# Side-chain replacements in a nanobody designed against Legionella FlgN

The starting design is a 113-residue nanobody modelled against helices and an adjoining loop near the N-terminus of its target, the Legionella flagellar protein FlgN.

Target sequence: MAKNNTWYGLNLLPIYVEIVESQLEAAHAQLEKLQAAESQIEGIDPRTLMRLNKLYSSQKMDNWVFFDQCKQWRNSNPNTEQLRLIAYVEKNAAQLDLISRQILVLIESLQQKRRQEMADTGFDWLLKTFSGKSR

Starting design: QVQLVESGGGLVQPGRSLRLSCAASGYSSSFWLMAWYRQAPGKQRELVASITVKGRTYYADSVKGRFTISRDNGKNTVYLQMNSLKPEDTAVYYCNVGVGNYWGQGTQVTVSS

Backbone model:
């Protein structure tokens, strides 16, 4: 049994413009914060990185929705202004996909650096323990 | 994934009010748009109201002025305040996030004397 999605009509195009702009703005801000945090890995909460990984993984998985919705709108006889807004949504959704992927790569890098620092700290603790033992 | 749990449906007399709630859980960027749809017996599912994360709203003409959608972004919960209910509002009401990506199981609203 084929499952049909419920697609919005052209009257909701302005809401999609707002949605894609808002998500792109948030993604840009998040990327900047993560880039700034590269120099201060000890201050990064691992639970926050895990939450952000899940959030942007979900956004990457769902990004196709923007393109398929725009395909439906293009097939519903849009006027010239509506065509311009559809193209705007497609352009911003493509940029959102790119930035979401950049965020995920950076999160993985930060998680690896965080794990390496914890391993190094544990090694330092072991060194102090062994050097303090005399037998 | 996303799970949506609706509540607040029931049987009420015409002219009365109900408040529907939908709690969304899971990890999804789809919470940027939350919506209520309804489906009456023998009819197609129709959009009733939607709200963006920034609070921009849309209402179907048949409910404008009587229904109010709102959300609590901290709880990922969307609400539908339904005032001045009419027998024509009788339907199963569905919560939706994303563009049709995720749906709740629905809650029955029956407006009858």
């Amino acid at each position: 049994m084929a499952k049909n999605n419920t697609w919005y009509g052209l009257n909701l195009l302005p809401i999609y413009v707002e949605i894609v702009e808002s998500q792109l703005e948030a993604a840009h801000a998040q990327l900047e914060k993560l880039q700034a945090a590269e120099s201060q890995i000890e201050g990064i909460d691992p639970r926050t990185l895990m939450r952000l990984n899940k959030l942007y993984s979900s956004q990457k998985m769902d990004n196709w929705v923007f393109f398929d919705q725009c395909k439906q709108w293009r097939n519903s006889n849009p006027n010239t202004e509506q065509l311009r807004l559809i193209a705007y949504v497609e352009k911003n959704a493509a940029q959102l996909d790119l930035i979401s992927r950049q965020i995920l790569v950076l999160i993985e890098s930060l998680q690896q650096k965080r794990r390496q620092e914890m391993a190094d700290t544990g090694f330092d603790w072991l060194l102090k323990t062994f050097s303090g033992k005399s037998r | 994934q996303v799970q949506l749990v609706e509540s607040g449906g029931g049987l009420v007399q015409p002219g009365r009010s109900l408040r529907l709630s939908c709690a969304a859980s899971g990890y999804s960027s789809s919470f940027w748009l939350m919506a209520w749809y309804r489906q009456a017996p023998g009819k197609q599912r129709e959009l009733v109201a939607s709200i963006t994360v920034k609070g921009r709203t849309y209402y179907a003409d048949s409910v404008k002025g009587r229904f109010t959608i709102s959300r609590d972004n901290g709880k990922n919960t969307v609400y539908l305040q339904m005032n001045s209910l009419k027998p024509e509002d009788t339907a199963v009401y569905y919560c939706n996030v994303g563009v049709g990506n995720y749906w709740g199981q629905g809650t029955q609203v029956t407006v009858s004397s």

Numbering is sequential along each chain and follows no antibody scheme. In CDR1, the binder's Trp32 and Leu33 meet target Ile19, while Tyr27 lies against target Lys54. CDR2 forms polar contacts with target Glu18, Ser22 and Glu25, and CDR3 reaches target Tyr16, Asp62 and Val65. Framework residues cover target Thr6, Tyr8 and Leu12.

All structures here are computed, and every statement about binding is a prediction drawn from a modelled interface, with nothing measured. Each candidate carries replacements in the binder and is compared with the reference, the best design up to that point.

## 1. Threonine 52 to asparagine and arginine 56 to valine

In CDR2, Thr52 hydrogen-bonds to target Glu18 and rests on Ile19. Arg56 forms a salt bridge with the same glutamate and bonds to the backbone of target Pro14. Replacing both is predicted to diminish binding. The candidate has no reliable pose, but disturbing two partners of Glu18 at once is a plausible cause.

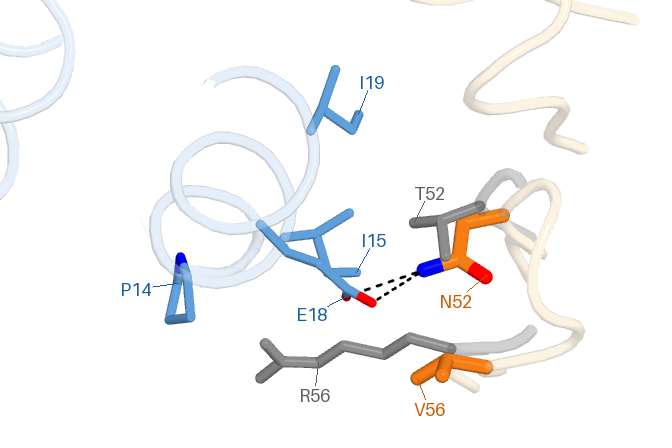
Threonine 52 to asparagine and arginine 56 to valine, with old side chains in gray, new ones in orange and target Pro14, Ile15, Glu18 and Ile19 in blue. Here and below, any dashes link polar atoms that lie close in one sampled model; the text follows the consensus of the predictions, so the two can differ.

## 2. Serine 50 to aspartate

Ser50 in CDR2 only grazes target Ile15. With aspartate there, the candidate scores below the reference, and its placement is uncertain. A negative charge may be costly to bury beside this hydrophobic residue.

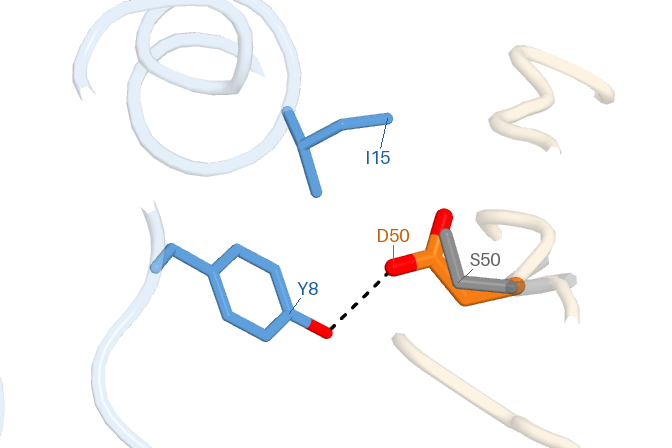
Serine 50 to aspartate, with target Tyr8 and Ile15.

## 3. Serine 28 to methionine and threonine 52 to serine

Ser28 in CDR1 has no consistent contact, whereas Thr52 engages target Glu18 and Ile19. This pair is predicted to diminish binding and yields no dependable pose. Serine keeps threonine's hydroxyl but lacks its methyl group, which may matter for packing, although the methionine could also be responsible.

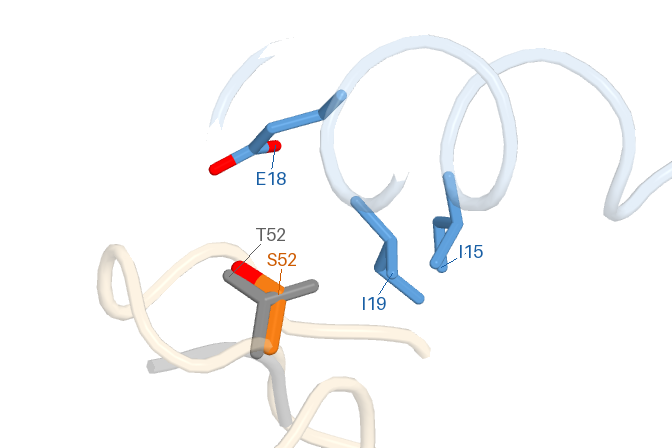
Threonine 52 to serine, overlaid on the earlier design's pose, with target Ile15, Glu18 and Ile19.

## 4. Serine 29 to leucine

Ser29 in CDR1 sits at the edge of contact with target Gln23, Leu55, Ser58 and Gln59. The leucine candidate scores far below the reference. The model cannot place it with confidence, but a bulky nonpolar side chain probably fits this largely polar site poorly.

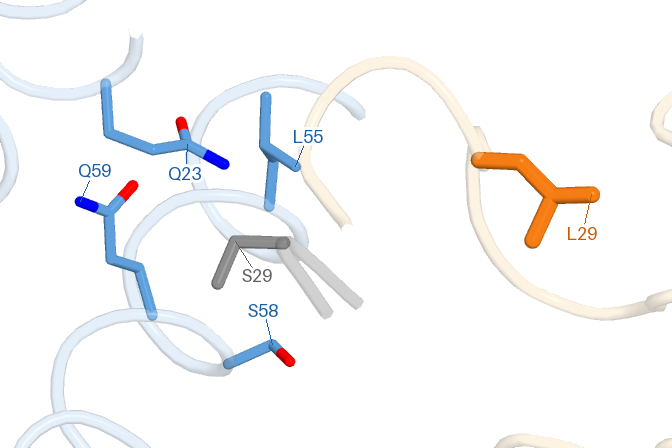
Serine 29 to leucine, overlaid on the earlier design's pose, with target Gln23, Leu55, Ser58 and Gln59.

## 5. Serine 50 to asparagine and arginine 56 to serine

Ser50 brushes target Ile15, and Arg56 spans target Pro14 and Glu18. Together, these replacements are predicted to boost binding greatly, and the candidate becomes the reference.

Ser56 hydrogen-bonds to target Glu18, Asn50 lightly touches Leu12 and Ile15, and the binder's Trp32 gains contact with target Ser22. The salt bridge is evidently dispensable. A short polar residue at 56 may let CDR2 settle more favorably, while asparagine avoids the charge that aspartate brings to 50. Their separate contributions are unknown.

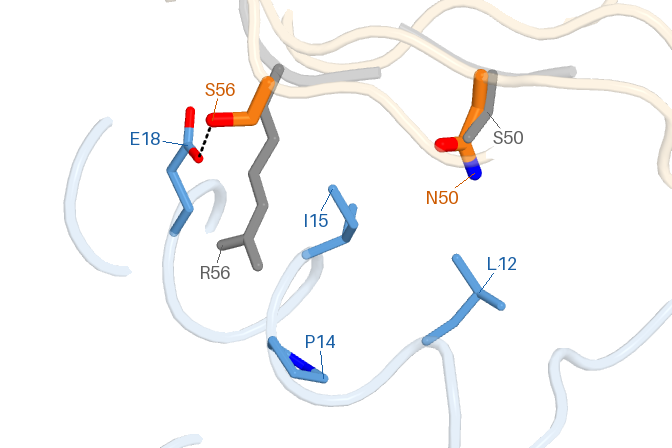
Arginine 56 to serine and serine 50 to asparagine, with target Leu12, Pro14, Ile15 and Glu18.

## 6. Leucine 33 to histidine and asparagine 101 to arginine

Leu33 lies against target Tyr8, Ile15 and Ile19, while Asn101 in CDR3 hydrogen-bonds to target Asp62. The result falls far below the reference in score.

His33 bonds to target Tyr8 but loses Ile15, and Arg101 forms a salt bridge with Asp62 and touches Trp64. These new polar contacts may fail to repay the cost of putting histidine on a hydrophobic patch.

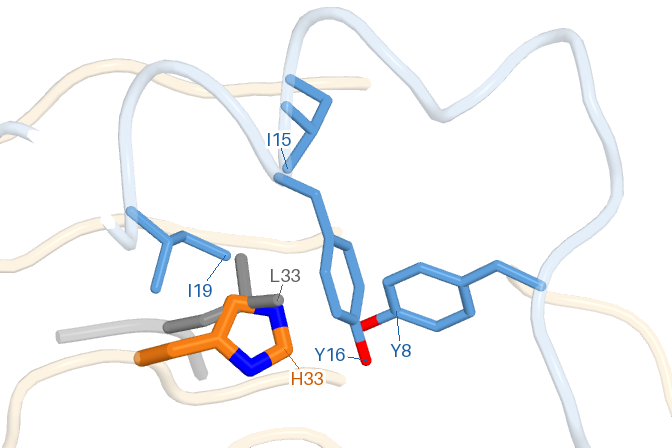
Leucine 33 to histidine, with target Tyr8, Ile15, Tyr16 and Ile19.

## 7. Serine 28 to glycine and leucine 33 to serine

In this reference, Ser28 hydrogen-bonds to target Ser58, and Leu33 covers target Tyr8, Ile15 and Ile19. Shrinking both is predicted to diminish binding sharply. No trustworthy pose emerges. The loss of a hydroxyl at 28 and of nonpolar bulk at 33 could each contribute.

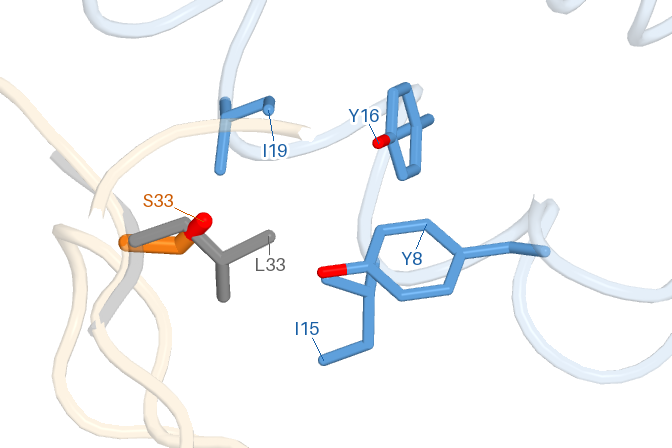
Leucine 33 to serine, overlaid on the earlier design's pose, with target Tyr8, Ile15, Tyr16 and Ile19.

## 8. Lysine 54 to glycine

The binder's Lys54, in CDR2, runs along target Glu18 and hydrogen-bonds to Ser22. Glycine here scores far below the reference.

Gly54 makes no lasting contact, and the binder's Thr52 loses its packing against target Ile15. This single replacement suggests that the long, positively charged side chain helps hold CDR2 against an acidic stretch of helix.

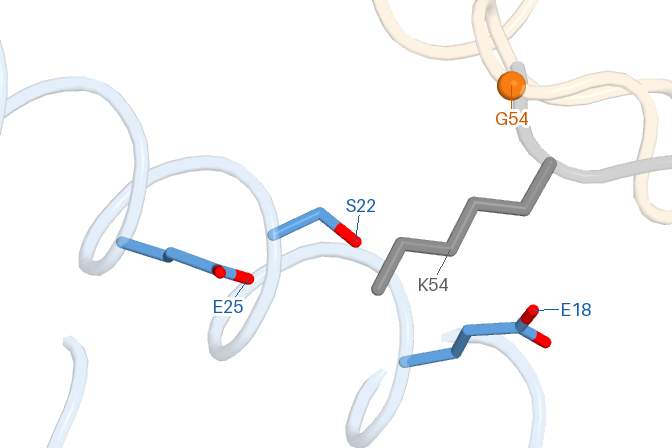
Lysine 54 to glycine, with target Glu18, Ser22 and Glu25.

## 9. Valine 53 to lysine and glycine 98 to proline

Neither Val53 in CDR2 nor Gly98 in CDR3 touches the target consistently. The combination is predicted to boost binding, and both replacements are carried forward.

Lys53 remains out of contact, while Pro98 meets target Tyr8. In CDR1, Ser29 gains contact with target Leu55, Ser30 with Asp62 and Trp32 with Ile19. Proline may stiffen CDR3 in a useful shape, and lysine may complement nearby glutamates from a distance, but neither effect is isolated.

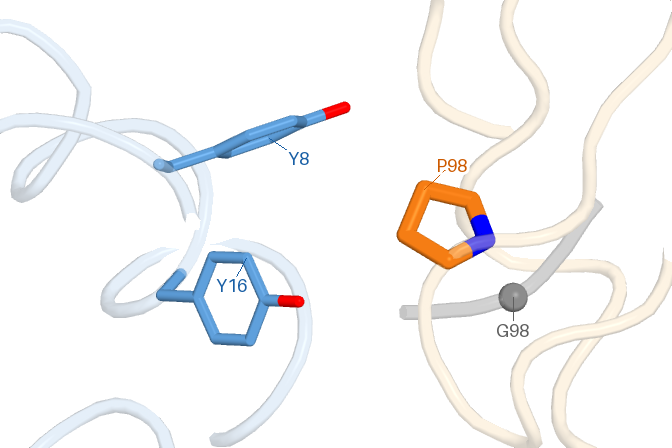
Glycine 98 to proline, with target Tyr8 and Tyr16.

## 10. Tyrosine 27 to phenylalanine and tyrosine 102 to aspartate

Tyr27 rests on target Arg51 and Lys54, and Tyr102 in CDR3 both contacts and hydrogen-bonds to target Asp62. The candidate scores about level with the reference, which is retained.

Phe27 keeps both contacts, suggesting that the ring suffices. Asp102 disengages, and CDR1 loses contacts with target Leu55 and Ser58. A new hydrogen bond from the binder's Gly100 backbone to target Lys3 may offset these losses.

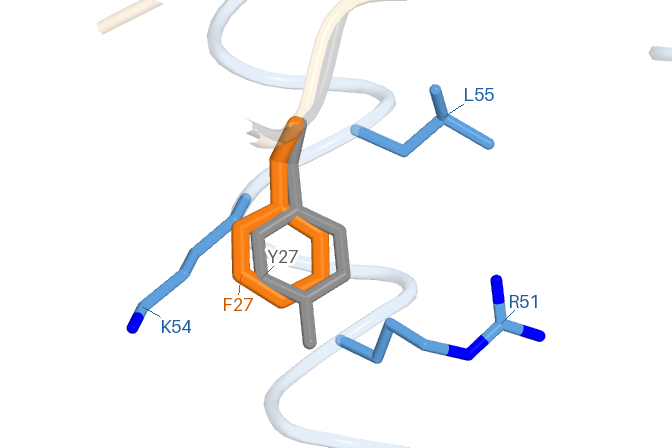
Tyrosine 27 to phenylalanine, with target Arg51, Lys54 and Leu55.

## 11. Leucine 33 to valine and tyrosine 58 to phenylalanine

Leu33 now touches target Tyr8, Ile15, Tyr16 and Ile19, while Tyr58 in CDR2 sits on target Leu12. A large drop in binding is predicted.

Phe58 preserves its contact, but Val33 reaches only Ile19. The binder's Trp32 and Thr52 lose that isoleucine, and Val99 loses target Val65. The shorter valine is the likelier cause, since it appears to leave the patch underfilled.

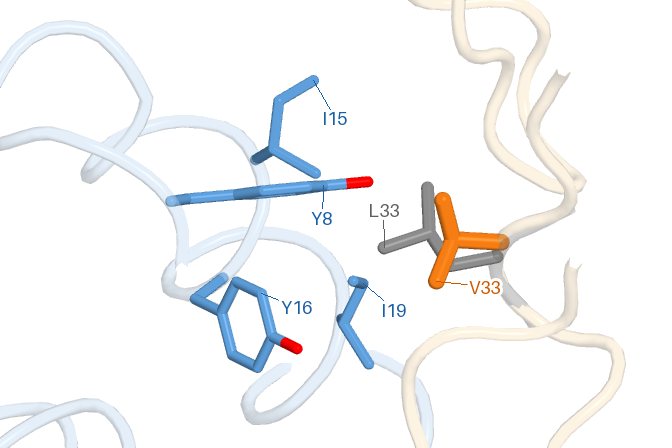
Leucine 33 to valine, with target Tyr8, Ile15, Tyr16 and Ile19.

## 12. Serine 29 to threonine

Ser29 here contacts target Leu55 and hydrogen-bonds to the backbone and side chain of Gln59. Threonine leaves predicted binding essentially unchanged and is not adopted.

Thr29 keeps Leu55 and the Gln59 side-chain bond, and its backbone bonds to target Gln23, while a few packing contacts disappear elsewhere. Given the result with leucine, the site seems to suit small residues bearing a hydroxyl.

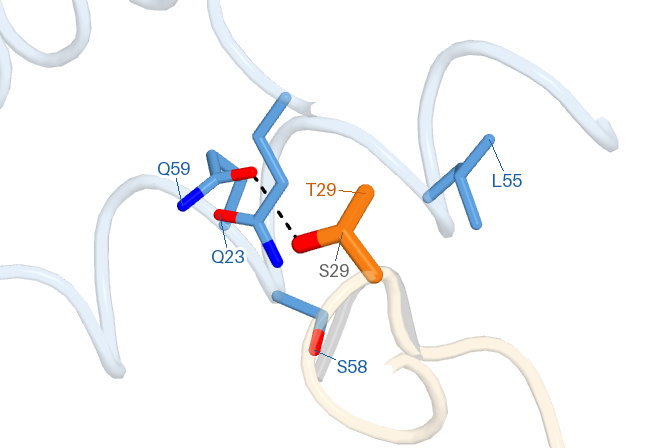
Serine 29 to threonine, with target Gln23, Leu55, Ser58 and Gln59.

## 13. Tryptophan 32 to tyrosine and lysine 54 to glycine

Trp32 spreads across target Ile19, Ser22, Gln23 and Ala26, and the binder's Lys54 engages target Glu18 and Ser22. This candidate scores far below the reference and lacks a convincing pose. Because glycine 54 alone causes a large predicted loss, the effect of the smaller ring at 32 cannot be judged.

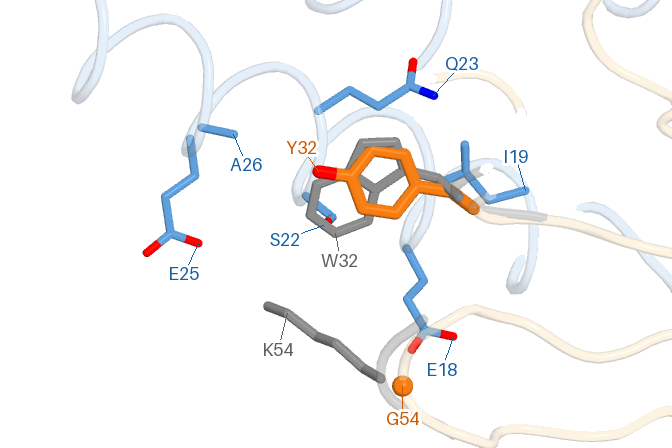
Tryptophan 32 to tyrosine and lysine 54 to glycine, with target Glu18, Ile19, Ser22, Gln23, Glu25 and Ala26.

## 14. Serine 30 to glycine

Ser30 in CDR1 hydrogen-bonds to target Asp62. Removing its side chain is predicted to boost binding, making this candidate the reference.

Gly30 has no regular contact. The binder's Ser29 gains a backbone bond to target Ser58 but leaves Leu55, and Pro98 draws back from target Tyr8. These contacts do not readily explain the gain, though glycine may allow a more favorable loop shape.

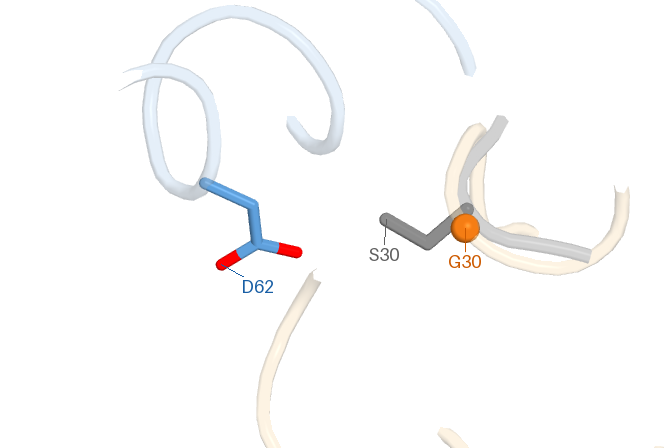
Serine 30 to glycine, with target Asp62.

## 15. Tyrosine 58 to glutamine and proline 98 to glutamate

Tyr58 covers target Leu12, while Pro98 only skims target Tyr8, Tyr16 and Val65. The pair is predicted to diminish binding substantially.

Gln58 bonds to the backbone of target Asn11 and touches Ile15 instead of Leu12, and Glu98 bonds to Tyr8. The binder's Leu33 loses target Tyr8 and Tyr16. The added hydrogen bonds probably come at the expense of more valuable nonpolar packing.

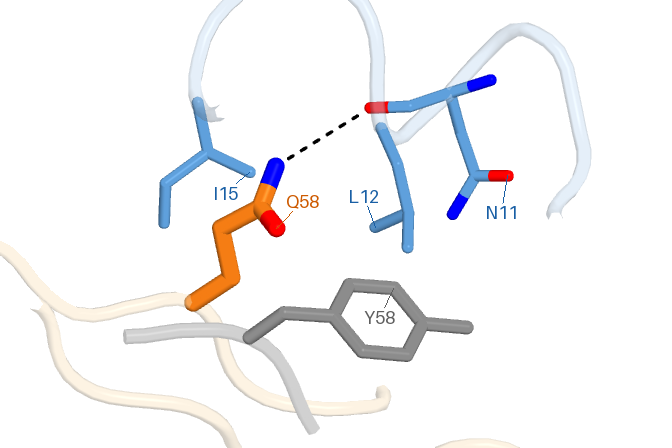
Tyrosine 58 to glutamine, with target Asn11, Leu12 and Ile15.

## 16. Leucine 33 to phenylalanine and tyrosine 102 to leucine

Leu33 contacts target Tyr8, Ile15, Tyr16 and Ile19, and Tyr102 hydrogen-bonds to target Asp62. The candidate scores far below the reference, with its position on the target unresolved. Phenylalanine may be too large for the site. Leucine at 102 cannot hydrogen-bond through its side chain, though candidate 10 tolerates losing that contact.

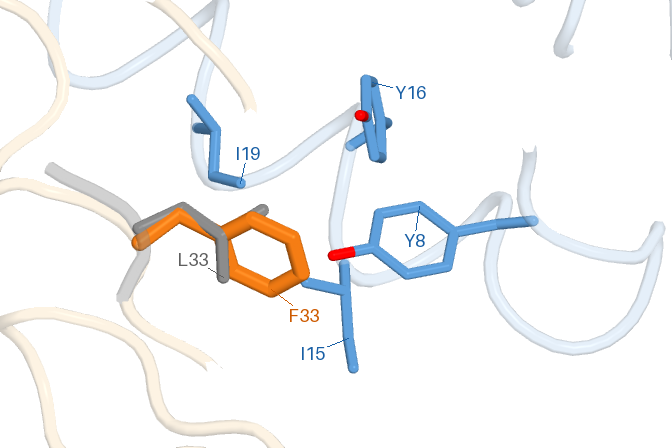
Leucine 33 to phenylalanine, with target Tyr8, Ile15, Tyr16 and Ile19.

## 17. Tyrosine 27 to glutamine and leucine 33 to isoleucine

Tyr27 lies along target Arg51 and Lys54, and Leu33 occupies the patch between target Tyr8 and Ile19. These replacements are predicted to diminish binding by a wide margin.

Gln27 retains only target Lys54, Ile33 loses target Ile15 and Tyr16, and the binder's Thr52 also leaves Ile15. Isoleucine matches leucine in size but branches nearer the backbone, so shape may matter at 33. The missing ring at 27 may share the blame.

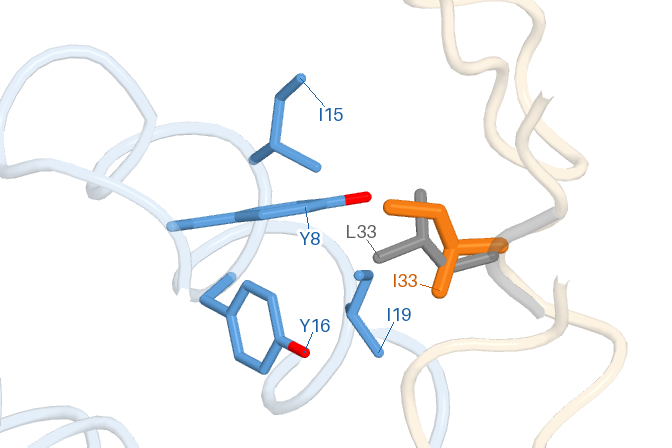
Leucine 33 to isoleucine, with target Tyr8, Ile15, Tyr16 and Ile19.

## 18. Tyrosine 27 to phenylalanine and valine 99 to tyrosine

Tyr27 contacts target Arg51 and Lys54, while Val99 in CDR3 nestles against target Tyr16, Val65 and Phe66. The candidate scores below the reference.

Phe27 again keeps its contacts. Tyr99 leaves target Tyr16 and hydrogen-bonds to Asn63 and the backbone of Gln59, while the binder's Ser29 loses its bond to target Ser58. The larger residue at 99 is the more probable cause, perhaps because it outgrows the site that valine fills.

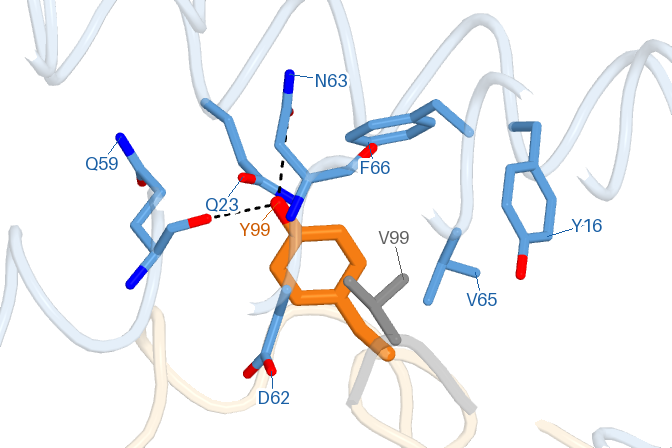
Valine 99 to tyrosine, with target Tyr16, Gln23, Gln59, Asp62, Asn63, Val65 and Phe66.

## The final design and what the target favors

The best design overall is candidate 14, which carries Gly30, Asn50, Lys53, Ser56 and Pro98. It scores far above the starting design, and its interface is predicted with confidence.

Final design: QVQLVESGGGLVQPGRSLRLSCAASGYSSGFWLMAWYRQAPGKQRELVANITKKGSTYYADSVKGRFTISRDNGKNTVYLQMNSLKPEDTAVYYCNVPVGNYWGQGTQVTVSS

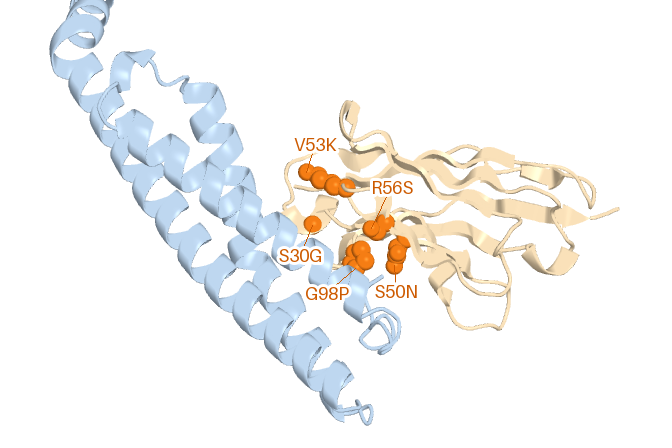
The final complex, with the target in pale blue, the binder in pale orange and side chains that differ from the start as orange spheres.

The predictions favor close nonpolar packing around target Tyr8, Ile15, Tyr16 and Ile19. The binder's Leu33 touches all four, and every candidate replacing it scores far lower, although each also carries a second replacement. Around it, the favored design keeps Trp32 on target Ile19, a compact Val99 on Tyr16, Val65 and Phe66, and aromatic rings at 58 and 27, facing target Leu12 and Arg51 respectively.

Along target Glu18 and Ser22, the predictions favor hydrogen-bond donors: the binder's Thr52, Ser56 and, most clearly, Lys54. Position 50 accepts a neutral asparagine, which bonds to target Tyr8 in the final model. CDR1 does well with serine or threonine at 29 and glycine at 30, and Pro98 and Lys53 are supported as a pair.

The predictions argue against a negative charge at 50, a bulky nonpolar residue at 29, removal of the side chain at 54 and any change of size or shape at 33. They also discourage trading hydrophobic fit for extra hydrogen bonds or salt bridges.